Mutating a minibinder against a VTC domain-containing protein

The target was a VTC domain-containing protein from Campylobacterota.

Target sequence: MNDNRYEIKFILNESELVEAYYFLKMIGSFSPYPNRSINSLYFDTVDFQCVRDNLAGISQRHKVRLRWYDENNNNNFQHPVLEIKKRNARLGSKSKYIIPNITKKDILNQTANTISNNVFKYIQKNYEYDYLLNEQYIPIICINYNREYYETSDGLRITIDKNINFRNITFNNSITHYNPIPYNEYIMELKFPIEMKNNVANKIRYLNLTPKRHSKYLTGMAKLGYAVYI

Starting binder: GLEGILRRMRELMTGAQYRDFSRRARRLARNPRLSPRNQGIVVDQLLIMLYIVDQARDDEAERARQVRKVLRKFDNLERYMLSLI

Predicted structure:
Amino acid sequence: MNDNRYEIKFILNESELVEAYYFLKMIGSFSPYPNRSINSLYFDTVDFQCVRDNLAGISQRHKVRLRWYDENNNNNFQHPVLEIKKRNARLGSKSKYIIPNITKKDILNQTANTISNNVFKYIQKNYEYDYLLNEQYIPIICINYNREYYETSDGLRITIDKNINFRNITFNNSITHYNPIPYNEYIMELKFPIEMKNNVANKIRYLNLTPKRHSKYLTGMAKLGYAVYI
Amino acid sequence: GLEGILRRMRELMTGAQYRDFSRRARRLARNPRLSPRNQGIVVDQLLIMLYIVDQARDDEAERARQVRKVLRKFDNLERYMLSLI
């Protein structure tokens, strides 16, 4: 069960990233996990329902993605996870499906179509099915970035995403077939439970930046020509 | 290509459905106000729609159901692509 959490995002240039690191120090944050390289293969319907709903800002909207990490040698078992990221206004939640039958070699060598079929067949066979997955989903883009993790002792979670890049995905080619397109901004995201709202507001006063709406999916779709998004 | 996709779709839907669908599909896939990339995306999505319907080709009731579903999705795709102009 995913807890509903507030999410606040900042889009940072180089100088604002420096300010963000200063902010993280001022609030007493620490890094509980090593940095990770994250891959997200996004899916949409043949008529782009997910991107359409997200562009329109519909209160109840979702994203479907297969997520895996580029692993160093410290962890030999890194099963991809299919996530349904749901939004209801500011509150987000995730449903997660572990996909143990897909290896890193499969991701590198098989077509996006083959990966997709294996993912959704596995879920259909092994999980209580989410009704959002009644649609037929196709792989559309893949997003990669490096994530830094921070927390405060009172439970505020913060991430900084760097080296964000987008790959176009065609159905009959591997996920790595096309060269990535870089994105030159940094994304800081604060995640916290509803009861921390005032506490986080007080902490943000040290950060002289305005929160912005941001979606890596919509940004990538726009950069790759599937959408118009500012 | 596009004409090959449409020829195969003709075998899977009613004459009335095909006449309307094929006219609109050609108009969309060849729309000069869409970028060449977006025109290509339309053709790719039409191919996927063909695969969806074709999987049910031997079950008349299910095929008819999938055709109606795909035609609703094509309406959505058409509106979406035209919004990019």

All structures and binding outcomes here were computed, not measured.

The first candidate carried the binder mutations Gln45Phe and Asn76Leu. Gln45 had hydrogen-bonded to the backbone of target Val46, and Asn76 to target Asp47. With both in place, predicted binding was far worse than for the starting design, which remained the current lead. No reliable bound arrangement emerged. Neither new side chain could hydrogen-bond, and the phenylalanine ring may have crowded the target's loop.

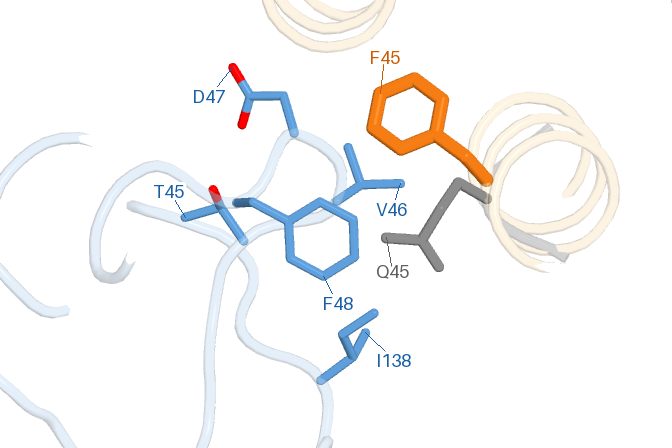
Gln45Phe overlaid on the earlier pose, with the old side chain gray, the new one orange, and target residues including Val46 and Phe48 blue. Only one of the repeated predictions is pictured each time, with dashes for its possible hydrogen bonds; the text follows the consensus of the predictions, so the two can differ.

Next came Arg37Tyr, Ile48Val, Lys73Asn and Tyr80Trp. Arg37 had hydrogen-bonded to target Asn168, Ile48 had touched target Val46 and Ile138, Lys73 had formed salt bridges with target Asp47 and Glu135, and Tyr80 had bonded to the backbone of target Tyr226. In silico, the set lowered affinity. The replacements still touched the target, but those polar links vanished, suggesting that packing could not replace them.

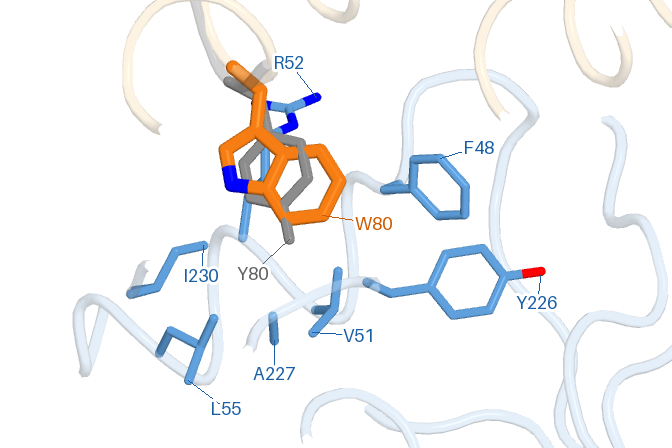
Tyr80Trp beside target Phe48, Val51, Arg52 and Tyr226.

Ile41Val and Asn76Met altered an isoleucine resting against target Phe48 and Tyr226 and the asparagine bonded to target Asp47. The pair appeared to impair modelled binding severely, leaving the binder's placement uncertain. Valine may have underfilled the space by the rings, while methionine lacked asparagine's hydrogen-bonding amide.

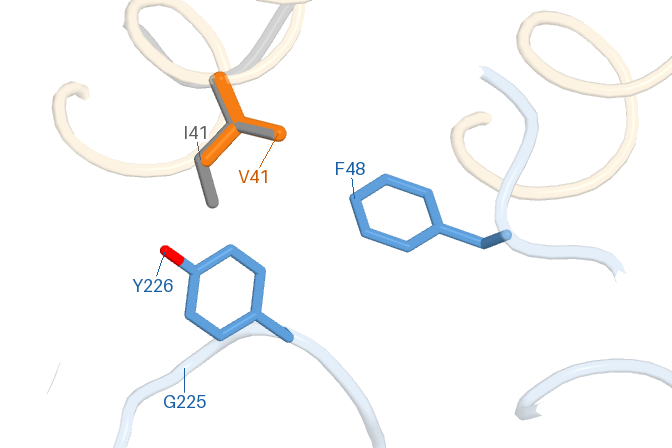
Ile41Val overlaid on the earlier pose, near target Phe48 and Tyr226.

Ile41Val was then paired with Lys69Arg, at a lysine that only grazed target Asn134. Predicted affinity worsened sharply, with no dependable complex. Since Lys69Arg was conservative and peripheral, suspicion fell on the shortened residue 41, although it was never tested alone.

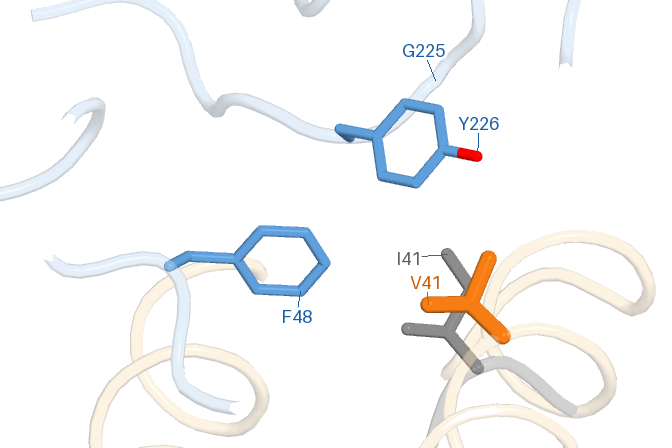
Ile41Val with target Phe48, Gly225 and Tyr226.

Another candidate combined Arg37Gln, Asp54Glu, Arg57Lys and Asn76Arg. Arg37 had bonded to target Asn168 and the Leu224 backbone, and Asn76 to target Asp47; the others had no stable contacts. This was predicted to be a poorer binder than the current lead. Its position was unresolved, but glutamine may have lacked reach, and target Arg52 may have repelled the new arginine.

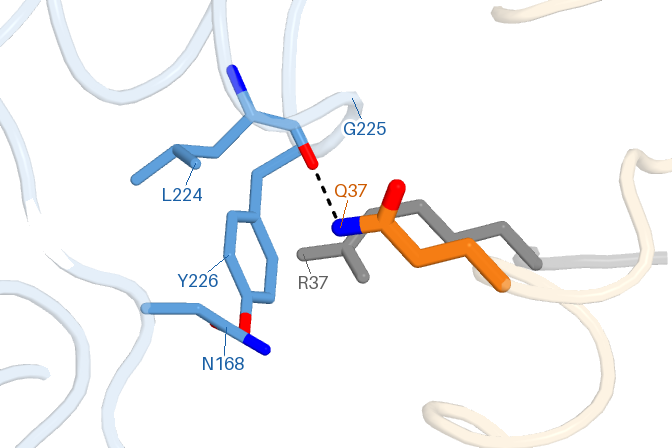
Arg37Gln near target Asn168 and Leu224.

Ile41Phe and Leu84Val changed the isoleucine beside target Phe48 and Tyr226 and a leucine lying against target Ala227 and Val228. Computed affinity was far lower than the current lead's, and no trustworthy contacts emerged. Together with the valine candidates, this hinted that binder position 41 needed a particular shape as well as hydrophobicity.

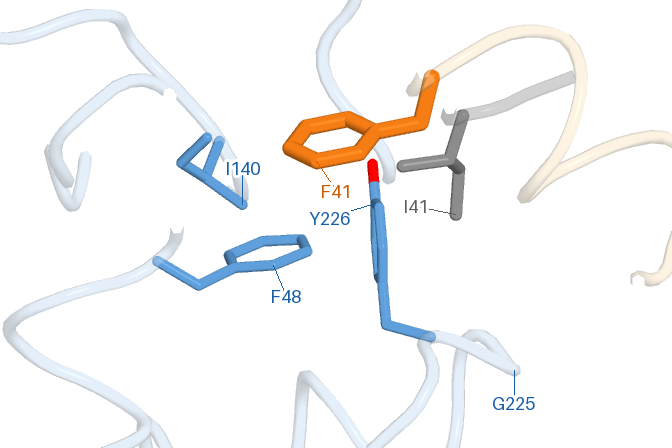
Ile41Phe among target Phe48, Ile140 and Tyr226.

Gln45Trp and Lys73Val replaced the glutamine against target Val46 and Phe48 and the lysine bridging target Asp47 and Glu135. With these in place, the modelled target was engaged far less well. The binder found no convincing position, plausibly because tryptophan was too bulky and valine could not pair with the acids.

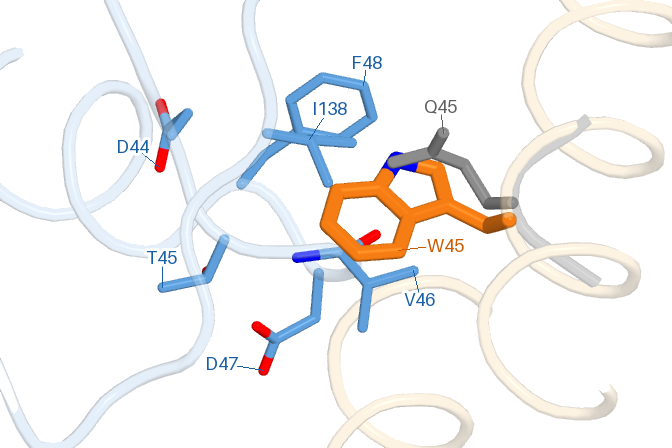
Gln45Trp overlaid on the earlier pose, near target Val46, Asp47 and Phe48.

Gln45Arg and Leu84Gln revisited that glutamine and the leucine against target Ala227 and Val228. In silico, they raised affinity, and this candidate became the current lead. Arg45 still lay against target Val46 and Phe48 without the backbone hydrogen bond, so that bond seemed dispensable. Gln84 gained one to the backbone of target Val228, and binder Arg37 to that of target Gly225. These bonds may have helped, though neither mutation could be credited alone.

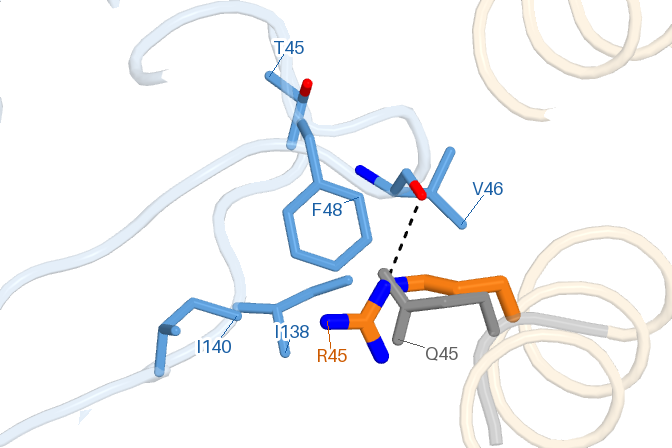
Gln45Arg beside target Val46, Phe48 and Ile138.

Met49Val and Leu77Trp followed. Met49 had touched target Val46, and Leu77 target Asp47 and Phe48. The pair appeared to weaken predicted binding greatly, and no clear binding mode remained. Shortening one side chain while enlarging the other probably spoiled the fit around this target loop.

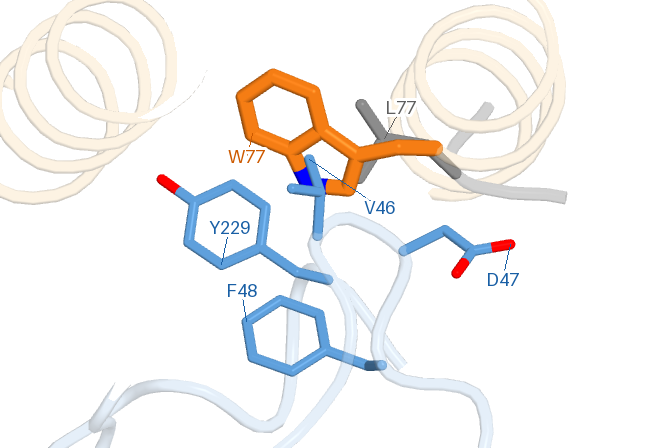
Leu77Trp with target Val46, Asp47 and Phe48.

The next candidate introduced Leu34Phe, Asp44Glu, Gln66Lys and Lys69Phe. Lys69 had brushed target Asn134 and Glu135, while the rest made no lasting contact. Predicted affinity improved greatly, making this the current lead. Glu44 touched target Thr170 and hydrogen-bonded to the backbone of target Phe171, whereas Lys66 and Phe69 only skimmed the target and Phe34 had no stable partner. Glutamate's extra reach offered a plausible explanation, but it was not isolated, and its bond came and went in later models.

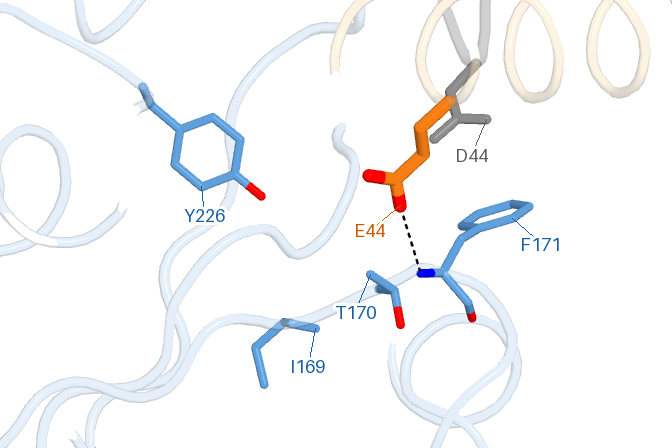
Asp44Glu near target Thr170 and Phe171.

Asn38Gln and Arg72Glu changed an asparagine that grazed target Gly225 and an arginine with no regular target partner. The result was predicted to be a better binder and became the current lead. Neither new residue touched the target consistently, so the contacts did not explain the gain.

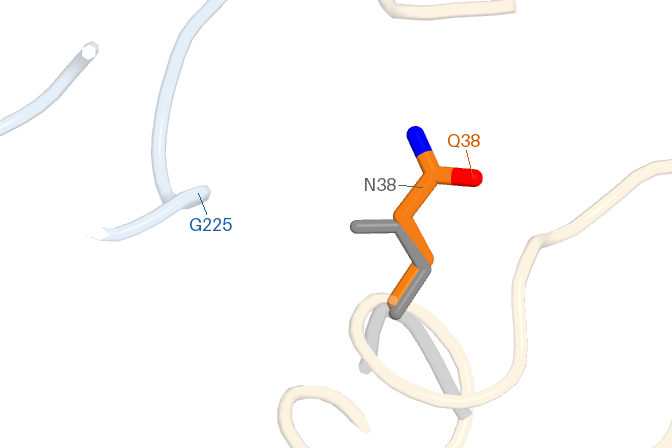
Asn38Gln with target Gly225.

Ile41Met, Arg45Asn, Ile52Met and Gln55Asn came together. Ile41 had rested on target Phe48 and Tyr226, Arg45 on target Val46 and Phe48, and Ile52 on target Gln136, which binder Gln55 only brushed. Computed affinity was far lower than the current lead's. The complex was too uncertain to read, but asparagine may have been too short to reproduce arginine's packing.

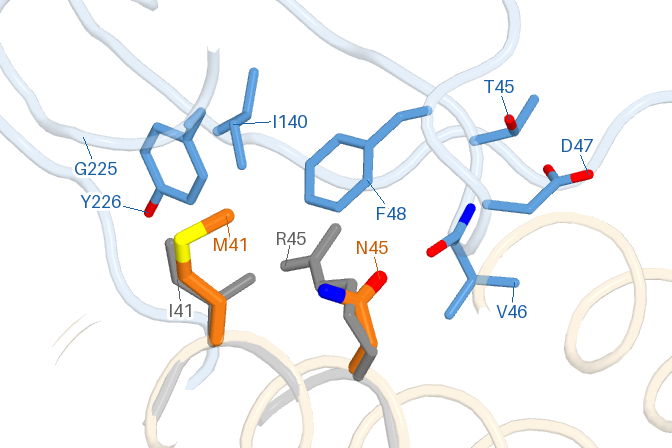
Arg45Asn and Ile41Met overlaid on the earlier pose, near target Val46, Phe48 and Tyr226.

Met49Ala and Leu77Tyr returned to the residues covering target Val46, Asp47 and Phe48. With these in place, predicted engagement was far worse, with no settled placement. As before, a smaller residue 49 and an aromatic residue 77 seemed a poor match for the loop, though either could have been responsible.

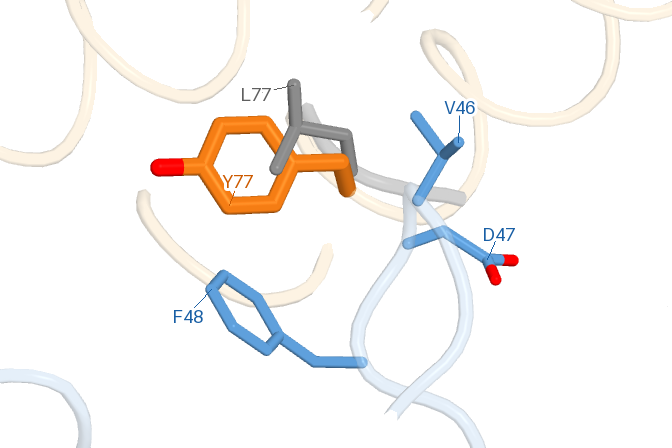
Leu77Tyr beside target Val46, Asp47 and Phe48.

Arg37Leu was tried with Ile41Met. In the current lead, Arg37 hydrogen-bonded to target Asn168, Tyr226 and the Leu224 backbone, while Ile41 met target Phe48 and Tyr226. In silico, the pair reduced affinity. Met41 kept those aromatic neighbours, but Leu37 merely leaned on target Leu224 and Tyr226, and binder Tyr51 lost a hydrogen bond to target Asn117. These losses apparently outweighed the bonds that binder Gln38 and Glu44 gained to the target's backbone.

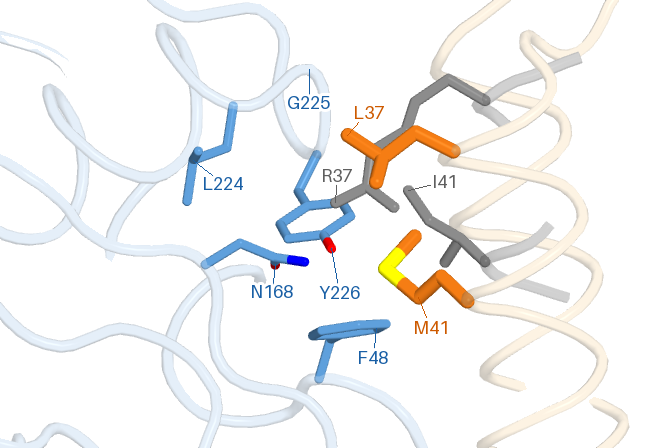
Arg37Leu and Ile41Met among target Phe48, Asn168, Leu224 and Tyr226.

Arg37Met and Tyr80Asp replaced the same arginine and a tyrosine that lay against target Phe48 and Arg52 while bonding to the backbone of target Tyr226. They appeared to impair modelled binding. Met37 touched only target Gly225, and Asp80 only target Arg52, without a salt bridge. Binder Gln84 also lost its bond to target Val228. Lost hydrogen bonds and aromatic packing probably both contributed.

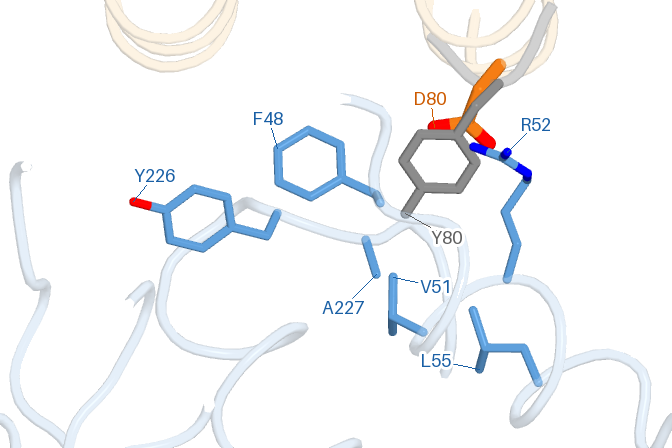
Tyr80Asp near target Phe48, Arg52 and Tyr226.

The best design overall carried Leu34Phe, Asn38Gln, Asp44Glu, Gln45Arg, Gln66Lys, Lys69Phe, Arg72Glu and Leu84Gln. It had a confidently modelled interface and was predicted to bind far better than the starting design.

Final binder: GLEGILRRMRELMTGAQYRDFSRRARRLARNPRFSPRQQGIVVERLLIMLYIVDQARDDEAERARKVRFVLEKFDNLERYMLSQI

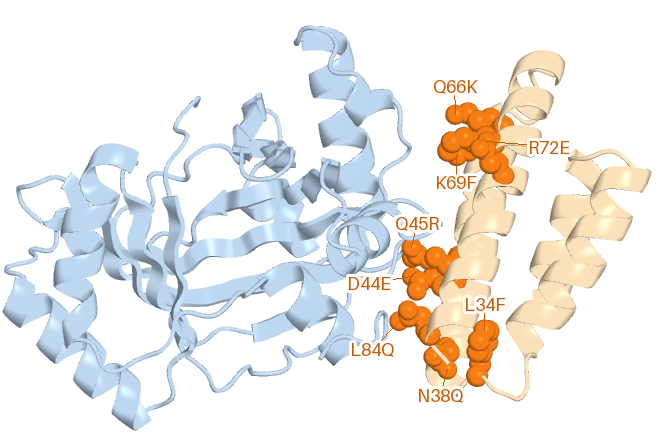
The final complex, with the target pale blue, the binder pale orange and the mutated side chains as orange spheres.

The predictions favored a binder that fitted closely around target Val46, Asp47 and Phe48. Binder Ile41, Ile48, Met49 and Leu77 supplied aliphatic packing, Tyr80 added a ring that could also hydrogen-bond, and position 45 suited a long, flexible polar residue such as arginine or glutamine. Binder Tyr51 and Ile52 extended the contact to target Phe171 and Gln136, respectively.

Around that core, the models favored polar partners on the binder: Lys73 for target Asp47 and Glu135, Asn76 for target Asp47, Arg37 for target Asn168, Leu224 and Tyr226, and Gln84 and possibly Glu44 for target backbone. They disfavored replacing binder Ile41, shrinking Met49, putting aromatics at 45 or 77, and removing the polar links at 37, 73, 76 and 80. Because every candidate carried several mutations, each single-position preference remained an inference.